# A helical minibinder against a pterin pyrophosphokinase

The target was 2-amino-4-hydroxy-6-hydroxymethyldihydropteridine pyrophosphokinase, an enzyme of folate synthesis, from Candidatus Hydrogenedentes.

Target sequence: MRVCLSLGSNLGDRLRNLRVALGALDSRVDVLLRTWSHAYVTQPLGDEEQPSFVNMAAEIETTLEPLELLHVAKAIEVALGRRPGERWGPRTIDIDIVLCGLTVLDTPTLTVPHKEFRNRAFVLVPLVEIAPEAVDPVTGCTVAELAARPAVGGLVSERLPETLEPLRLEPRRDRDG

Starting binder, 79 residues: MDEFFERFFRRAMESGDEDEEDRAILAFIAMVLRFMDEFARSGSRNREEYERFYDTALSYIEEFRDMADAFRRRRRRER

Computed backbone of the complex, before any changes:
């Protein structure tokens, strides 16, 4: 199953957080990280001194069911999430499941395709870079067609010039035992 | 947590190299996710048991994250 993901960070070393999240996904034997976009600087609504986001898209191939993949994403978010001091601080990392091939799920725990992606530039702009022909099964539109619509909102102020390299585990030799 | 992993983690966090610290965190995440997968395979018909195990795994990850953050803060103050 091919899955389109949206990743974002607005706290700490935002690019490093994205590199670690990509590495955590790619560390699984049942996940193949196929491609990922450049990182994009995006602005929250209103410039009220909130930190800007860095957003990107990734495409994986996986044998995980969508709910299992959701659990993986949440575990990574928790592991990278900020805890001390300010309890309600910004998110270190967000990982959203946008598309799971042509799958349509609408359950209390999981909605696929993502409920809010079709009008969000910070999702669509990075996704167009890597999967412009991916189809939204709900509308029948490609990602490129969705991104071209006037209803797409939000500010993407910059594409950062370098592609992120996922932070990968070095292969460990199995010497135990 | 087994003794070999604790030693590996402590060494990485003491290295002062941010990439090594992050690799240690990534190794912990990968280990927890692998245990979740093994449990899911063994109890595929027991949805409630899987969800309880998942919640337990999340709590271990939170404790690990708090420990790593505390270690990083102590190092910054000691410089």
């Amino acid at each position: 199953m091919r899955v389109c993901l949206s990743l974002g960070s607005n706290l700490g070393d935002r690019l490093r957080n994205l590199r670690v999240a990509l590495g955590a996904l790619d560390s699984r034997v049942d996940v193949l990280l196929r491609t990922w976009s450049h990182a994009y600087v995006t602005q929250p609504l209103g410039d009220e001194e909130q930190p800007s986001f860095v957003n990107m898209a990734a495409e994986i191939e996986t044998t995980l069911e969508p709910l299992e993949l959701l659990h993986v994403a949440k575990a990574i978010e928790v592991a990278l999430g900020r805890r001390p001091g300010e309890r309600w601080g910004p998110r270190t990392i967000d990982i959203d499941i946008v598309l799971c091939g042509l799958t349509v799920l609408d359950t209390p725990t999981l909605t696929v395709p993502h409920k809010e992606f079709r009008n969000r530039a910070f999702v669509l702009v990075p996704l167009v870079e890597i999967a412009p022909e991916a189809v939204d099964p709900v509308t029948g539109c490609t990602v490129a067609e969705l991104a071209a619509r006037p209803a797409v909102g939000g500010l993407v102020s910059e594409r950062l010039p370098e592609t992120l390299e996922p932070l990968r585990l070095e292969p460990r030799r199995d010497r135990d035992g | 947590m087994d003794e070999f992993f604790e030693r590996f983690f402590r060494r990485a966090m003491e290295s002062g190299d941010e990439d090594e610290e992050d690799r240690a965190i990534l190794a912990f995440i990968a280990m927890v996710l692998r245990f979740m997968d093994e449990f899911a395979r063994s109890g595929s018909r027991n949805r409630e048991e899987y969800e309880r195990f998942y919640d337990t795994a999340l709590s271990y990850i939170e404790e690990f994250r708090d420990m790593a953050d505390a270690f990083r803060r102590r190092r910054r103050r000691e410089r």

The site spanned two target helices, one running through R16, V20 and A24 and the other through H71, A75 and A79, along with loops around R83 and L167. Helix 2 of the binder lay across the first helix and the L167 loop and reached the second, while helix 3 followed the second toward R83.

All structures and binding changes here were computed, and none was measured. Each candidate was compared with the parent, meaning the best design up to that point.

## Around target A79 and G81

Candidate 1 carried I25→L, at a helix 2 position that had no steady contact with the target. This variant was predicted to bind about as tightly as the parent, and the edit was not kept. The leucine only grazed target A79 and L80, probably burying too little surface in this pose to matter.

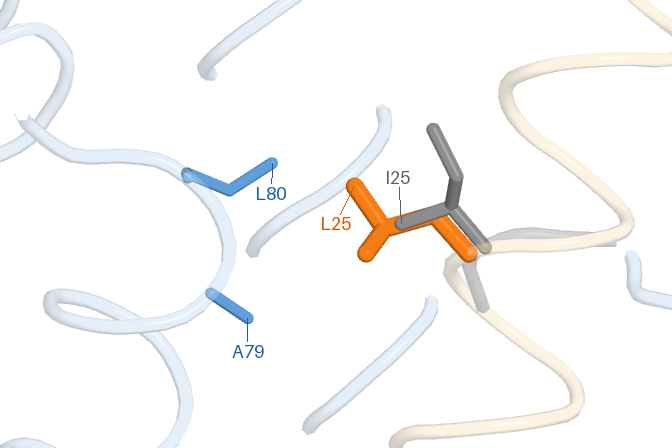
I25→L near target A79 and L80, with the old side chain in gray, the new one in orange and target residues in blue. Dashes in these pictures mark polar contacts in a single prediction; the text follows the consensus of the predictions, so the two can differ.

Candidate 2 carried R65→Q. The helix 3 arginine had hydrogen-bonded to the backbone of target V78 and G81 and rested on A79 and G81, close to the like charge of R83. The binder bearing glutamine was predicted to engage the target less tightly than the parent, and it had no reliable pose. Arginine is well suited to the exposed carbonyls at the end of a helix, and the shorter, neutral glutamine may have been unable to take its place.

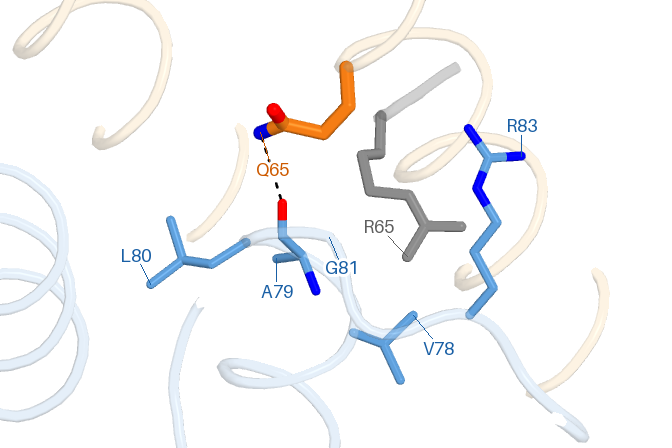
R65→Q beside target V78, A79, G81 and R83.

Candidate 3 carried D19→A/Y50→M/R65→Q. Besides the arginine's contacts, this touched binder D19, which paired with target R16 and R19 and lay on L167, and binder Y50, which packed and hydrogen-bonded with target H71. The edits produced weaker predicted binding and no settled placement. R65→Q had already done that alone, so the cost of the other two was unknown.

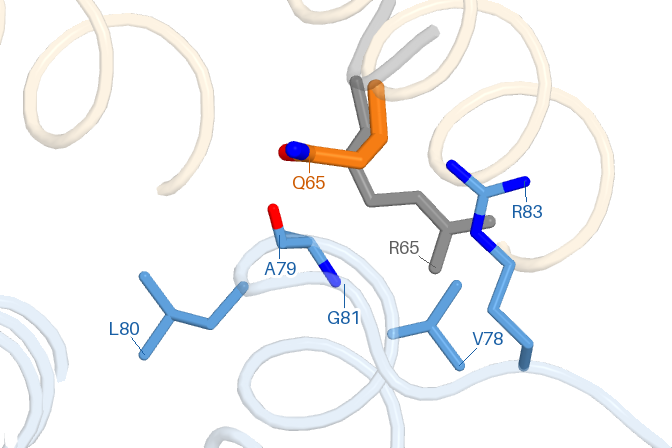
R65→Q, from candidate 3, with target V78 through G81 and R83.

## The L167 loop and the H71 patch

Candidate 4 carried R23→W. This helix 2 arginine had lain against target L167 and hydrogen-bonded to the backbone of R168. The tryptophan variant was modelled as binding less tightly than the parent, and could not be placed with confidence. A rigid indole probably could not reach the loop backbone as the flexible arginine had.

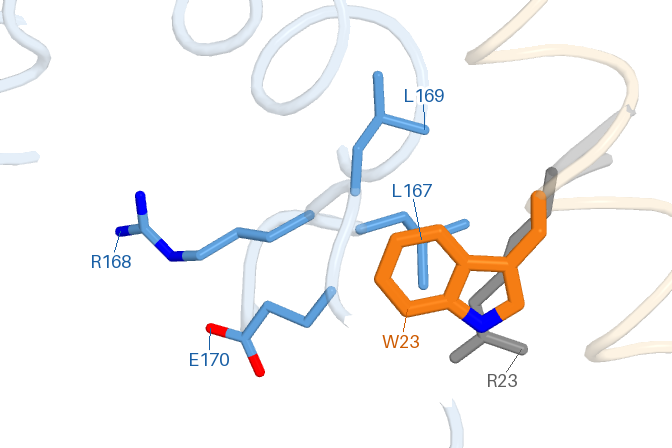
R23→W next to target L167, R168, L169 and E170.

Candidate 5 carried Y50→H/E51→V/Y54→M. Both helix 3 tyrosines had packed on target H71, Y50 with a hydrogen bond, while binder E51 only brushed it. This binder was expected to hold the target less tightly than the parent. No dependable pose emerged. Losing both tyrosine rings around the histidine was a plausible cause, though the edits were not separated.

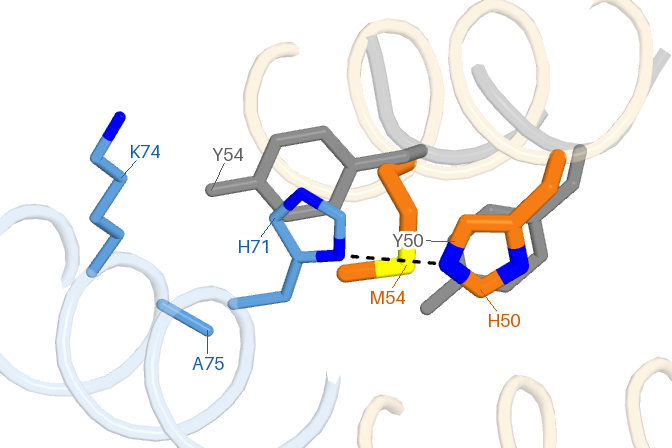
Y54→M and Y50→H near target H71, K74 and A75.

Candidate 6 carried Y50→E/Y54→H/E62→R, replacing the same tyrosines and a glutamate that had packed on target V78 and formed a salt bridge with R83. The result was weaker predicted binding. Binder H54 still lay on target H71, but E50 had no lasting contact and R62 merely skimmed V78 and P84. Thinner packing at H71 and a positive charge near target R83 could each have contributed.

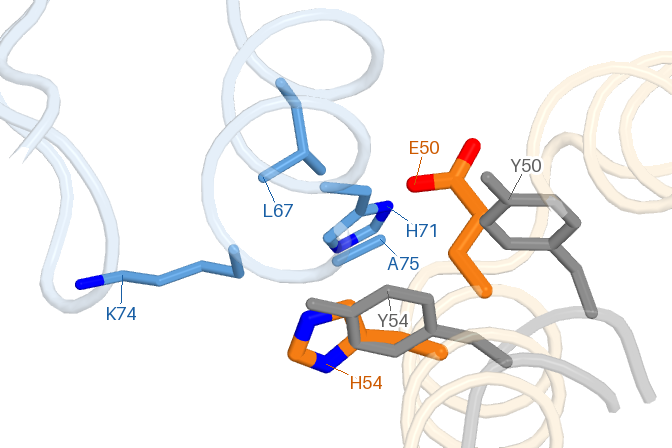
Y54→H and Y50→E with target L67, H71, K74 and A75.

Candidate 7 carried D55→E, at a helix 3 position with no regular target partner. The variant was predicted to bind about as tightly as the parent. Glutamate found no partner either, and although a few contacts shifted elsewhere, lengthening an exposed acid seemed to matter little. The starting design remained the parent.

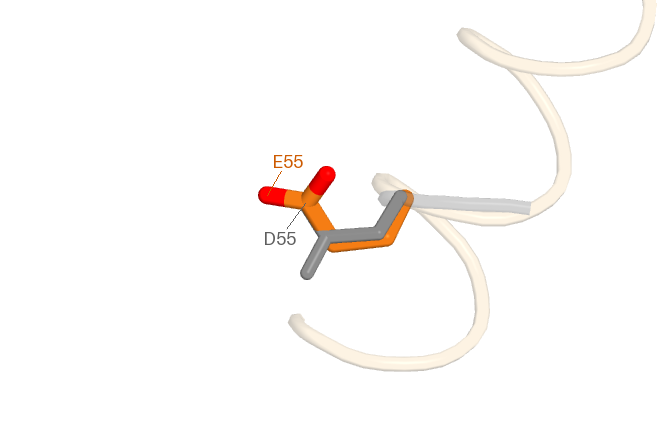
D55→E, with no target residue close enough to be drawn.

## The face of binder helix 2

Candidate 8 carried D22→F/L26→D/I29→F. Binder D22 had formed a salt bridge with target R16 and packed on V20 and L167. Binder L26 had covered target G23, A24, R168 and L169, and I29 had rested on A79. This binder was predicted to engage the target far less tightly than the parent, with no trustworthy pose. The edits removed an ion pair, put a charge on a largely nonpolar surface and added bulky rings, any of which might have been costly.

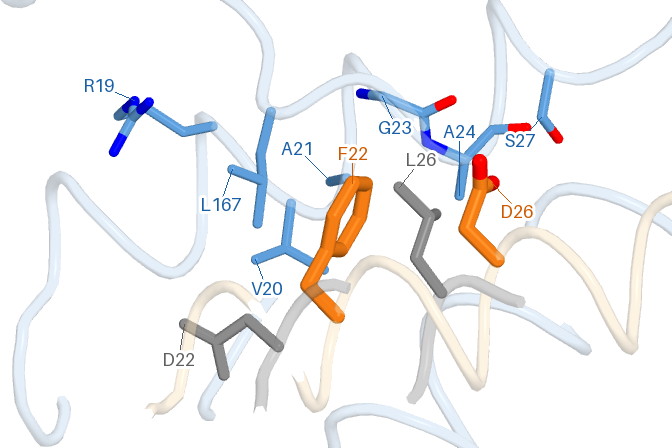
D22→F and L26→D, laid onto the parent's pose, with target V20, G23, A24 and L167.

Candidate 9 carried D22→H/A27→P/Y50→V. Binder D22 had paired with target R16, A27 had just reached L169, and Y50 had held H71. The edits gave much weaker computed binding and an uncertain placement. Proline lacks the backbone NH that a helix needs and may have distorted helix 2, but the other two replacements were also suspects.

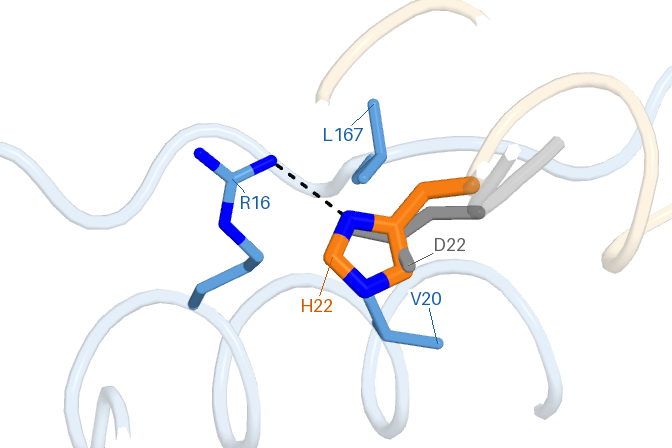
D22→H facing target R16, V20 and L167.

Candidate 10 carried I29→V, shortening the side chain that packed on target A79. The valine variant was predicted to bind more tightly and became the parent. V29 only lightly touched target I76 and A79, while binder L26 gained packing on V20 and lost it on R168. The smaller residue may have let the helix settle better, though the contacts did not clearly explain the gain.

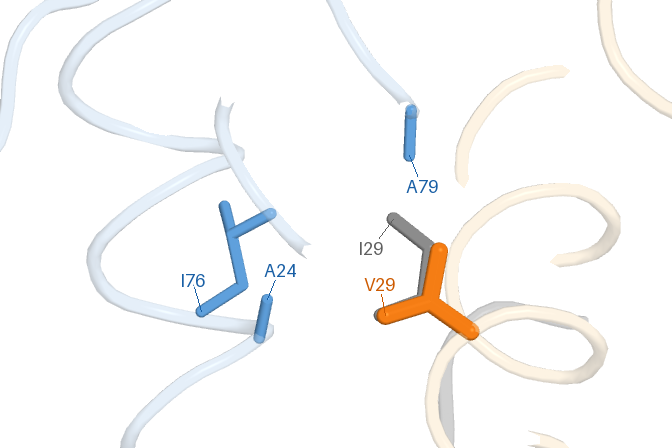
I29→V among target A24, I76 and A79.

Candidate 11 carried L33→V/R34→E/Y50→H. In the new parent, binder L33 packed on target V72 and Y50 on H71, while R34 had no steady partner. This binder was modelled as engaging the target less tightly than the parent. V33 only grazed target R28, V72 and A75, and neither E34 nor H50 held a contact. The shorter side chains at 33 and 50 probably fell short of their patches.

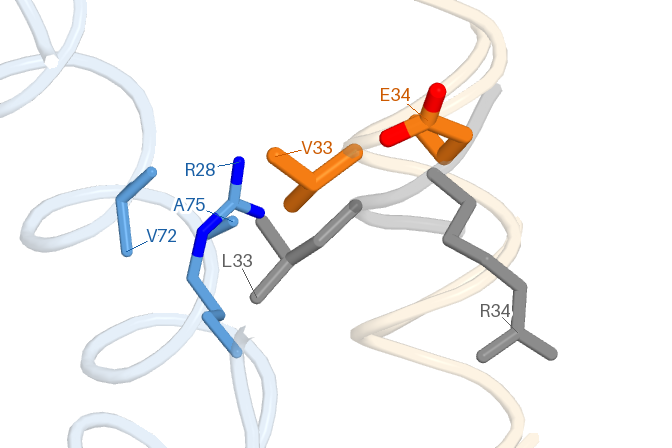
L33→V and R34→E with target R28, V72 and A75.

Candidate 12 carried A30→P, where the alanine had lightly touched target S27 and L169. The edit produced weaker predicted binding. Proline just reached target E170, and further along the helix binder E18 lost its bonds to R16 and D22 its packing on V20. Those distant losses suggested that proline had bent or displaced helix 2.

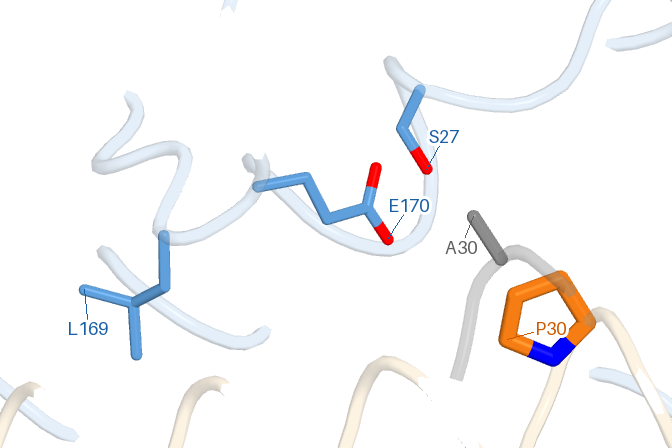
A30→P near target S27, L169 and E170.

Candidate 13 carried D19→E/L26→I/Y54→T. Binder D19 had paired with target R16 and lain on L167, L26 had packed on V20, A24, L167 and L169, and Y54 on H71. The variant was expected to bind less tightly than the parent. I26 kept the leucine's partners and added target G23, but E19 lost the salt bridge and T54 scarcely reached H71. Those two losses were the likelier causes, though neither was tested alone.

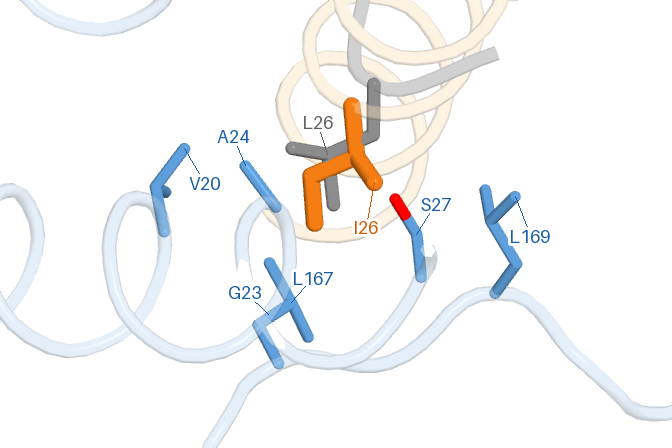
L26→I over target V20, G23, A24, L167 and L169.

## Along the target helix from H71 to V78

Candidate 14 carried R23→L/M36→W/L58→W. Binder R23 had hydrogen-bonded to the backbone of target R168, M36 had packed on H71, and L58 on A75 and V78. This binder was predicted to engage the target far less tightly than the parent, and no pose was convincing. Leucine could not supply the arginine's hydrogen bond, and either tryptophan might have crowded the target helix.

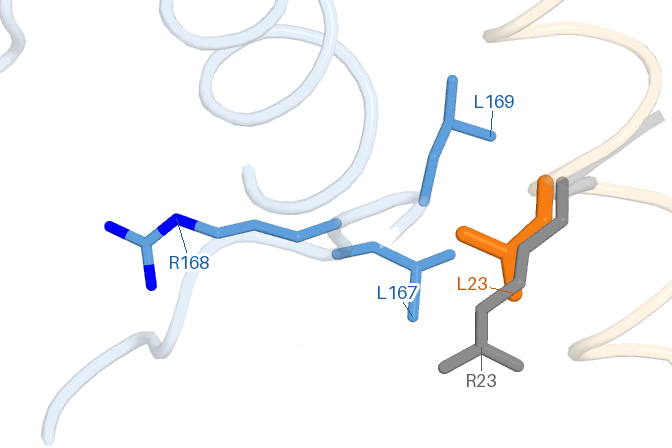
R23→L beside target L167, R168 and L169.

Candidate 15 carried L58→W alone, replacing the leucine that lay on target A75 and V78. It gave much weaker predicted binding, again without a reliable pose. With the rest of the parent unchanged, there was apparently no room for the large ring.

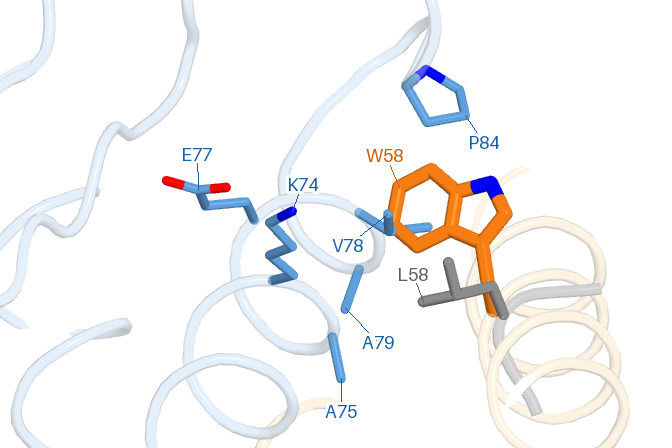
L58→W, laid onto the parent's pose, near target K74, A75, E77 and V78.

Candidate 16 carried I25→L/L58→W/I61→A. Binder I25 had no steady contact, L58 lay on target A75 and V78, and I61 packed on A75, V78 and A79. The variant was predicted to bind far more tightly and became the parent.

The pose shifted. Binder W58 now packed on target V78, G81, R83 and P84, A61 on A79, and L25 on V20 and L80. Binder F28 and V29 picked up target A79 and A24 respectively, while E18 and D19 lost their salt bridges to R16. Since I25→L alone had been neutral in the starting design and L58→W alone very costly, the gain seemed to depend on the combination. Shrinking residue 61 may have allowed a new seating that suited both, but I61→A was never tested by itself.

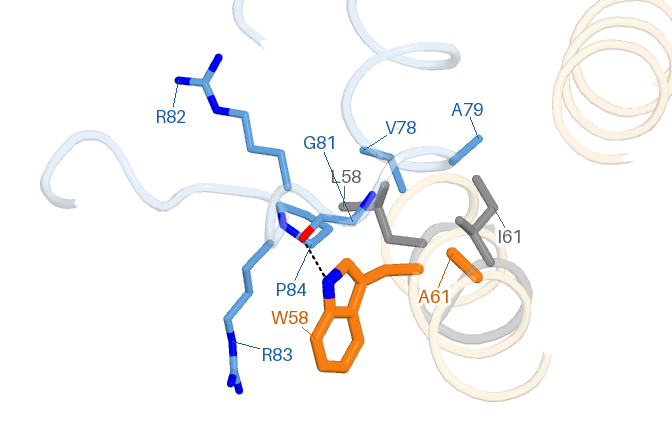
L58→W and I61→A, with the old binder laid onto the new pose, near target V78, A79, G81, R83 and P84.

Candidate 17 carried A30→I/M36→L/A57→I. Binder A30 had only brushed target S27 and A57 only V78, while M36 packed on H71 and V72. This binder was computed to engage the target more tightly and became the parent. I30 packed on target S27 and L169, I57 packed on V78 and A79, and L36 kept the methionine's partners. The isoleucines probably filled gaps left by the alanines, though no single edit could be credited.

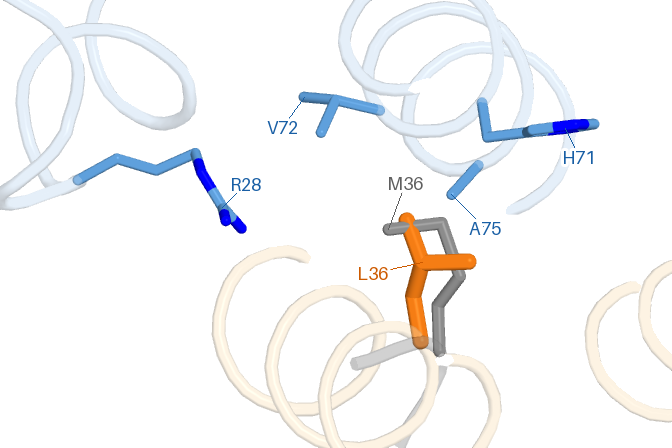
M36→L with target R28, H71, V72 and A75.

Candidate 18 carried E51→R/D55→E/D66→R, at helix 3 positions that lacked steady target contacts in this parent. The edits left predicted binding about the same and were not kept. E55 grazed target P84 and neither arginine found a partner, so these charges probably faced mostly solvent.

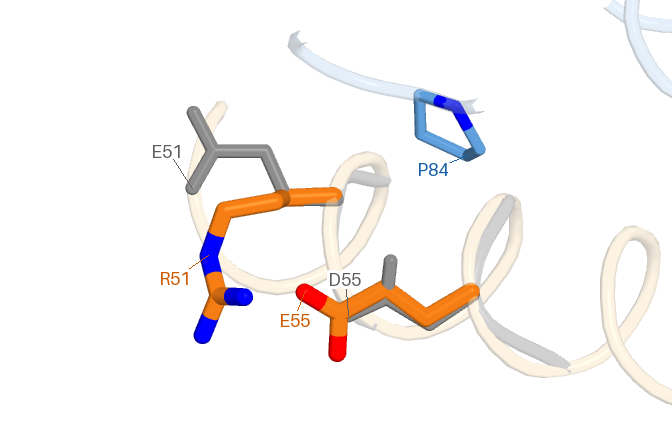
D55→E and E51→R with target P84.

## The resulting interface

The best design was candidate 17, which carried I25→L/I29→V/A30→I/M36→L/A57→I/L58→W/I61→A. It was predicted to bind far more tightly than the start, with a confidently modelled interface.

Its sequence: MDEFFERFFRRAMESGDEDEEDRALLAFVIMVLRFLDEFARSGSRNREEYERFYDTIWSYAEEFRDMADAFRRRRRRER

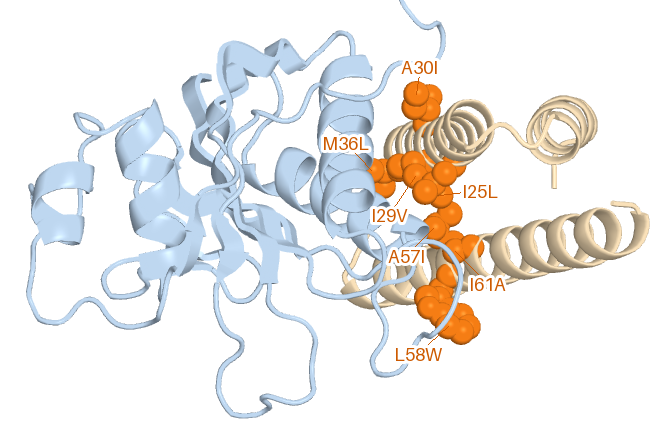
The whole final complex, with the target in pale blue, the binder in pale orange and side chains that differ from the start as orange spheres.

## What the target wants

The predictions favored a continuous nonpolar face on binder helix 2. L25 and L26 covered the region around target V20, V29 lay on I76, A79 and L80, and I30 reached S27 and L169. Binder F28, V32, L33 and L36 continued the packing along the target helix from A79 to H71. On helix 3 they favored I57 and a large aromatic at 58 against target V78, the latter only in the company of a small residue at 61 and leucine at 25.

Polar contacts framed that face: binder D22 with target R16, D37 with target R28, and R23 with the backbone of target R168. Replacing binder R23 or R65 alone weakened predicted binding, although R65 ended up on target W88, away from its original partners. Tyrosines at binder 50 and 54 stayed beside target H71, and every candidate that replaced either fared worse, always with other edits present.

The predictions argued against proline within helix 2, added bulk without room for it and, less directly, a charge at binder position 26. Changing charges that faced away from the target offered no computed gain.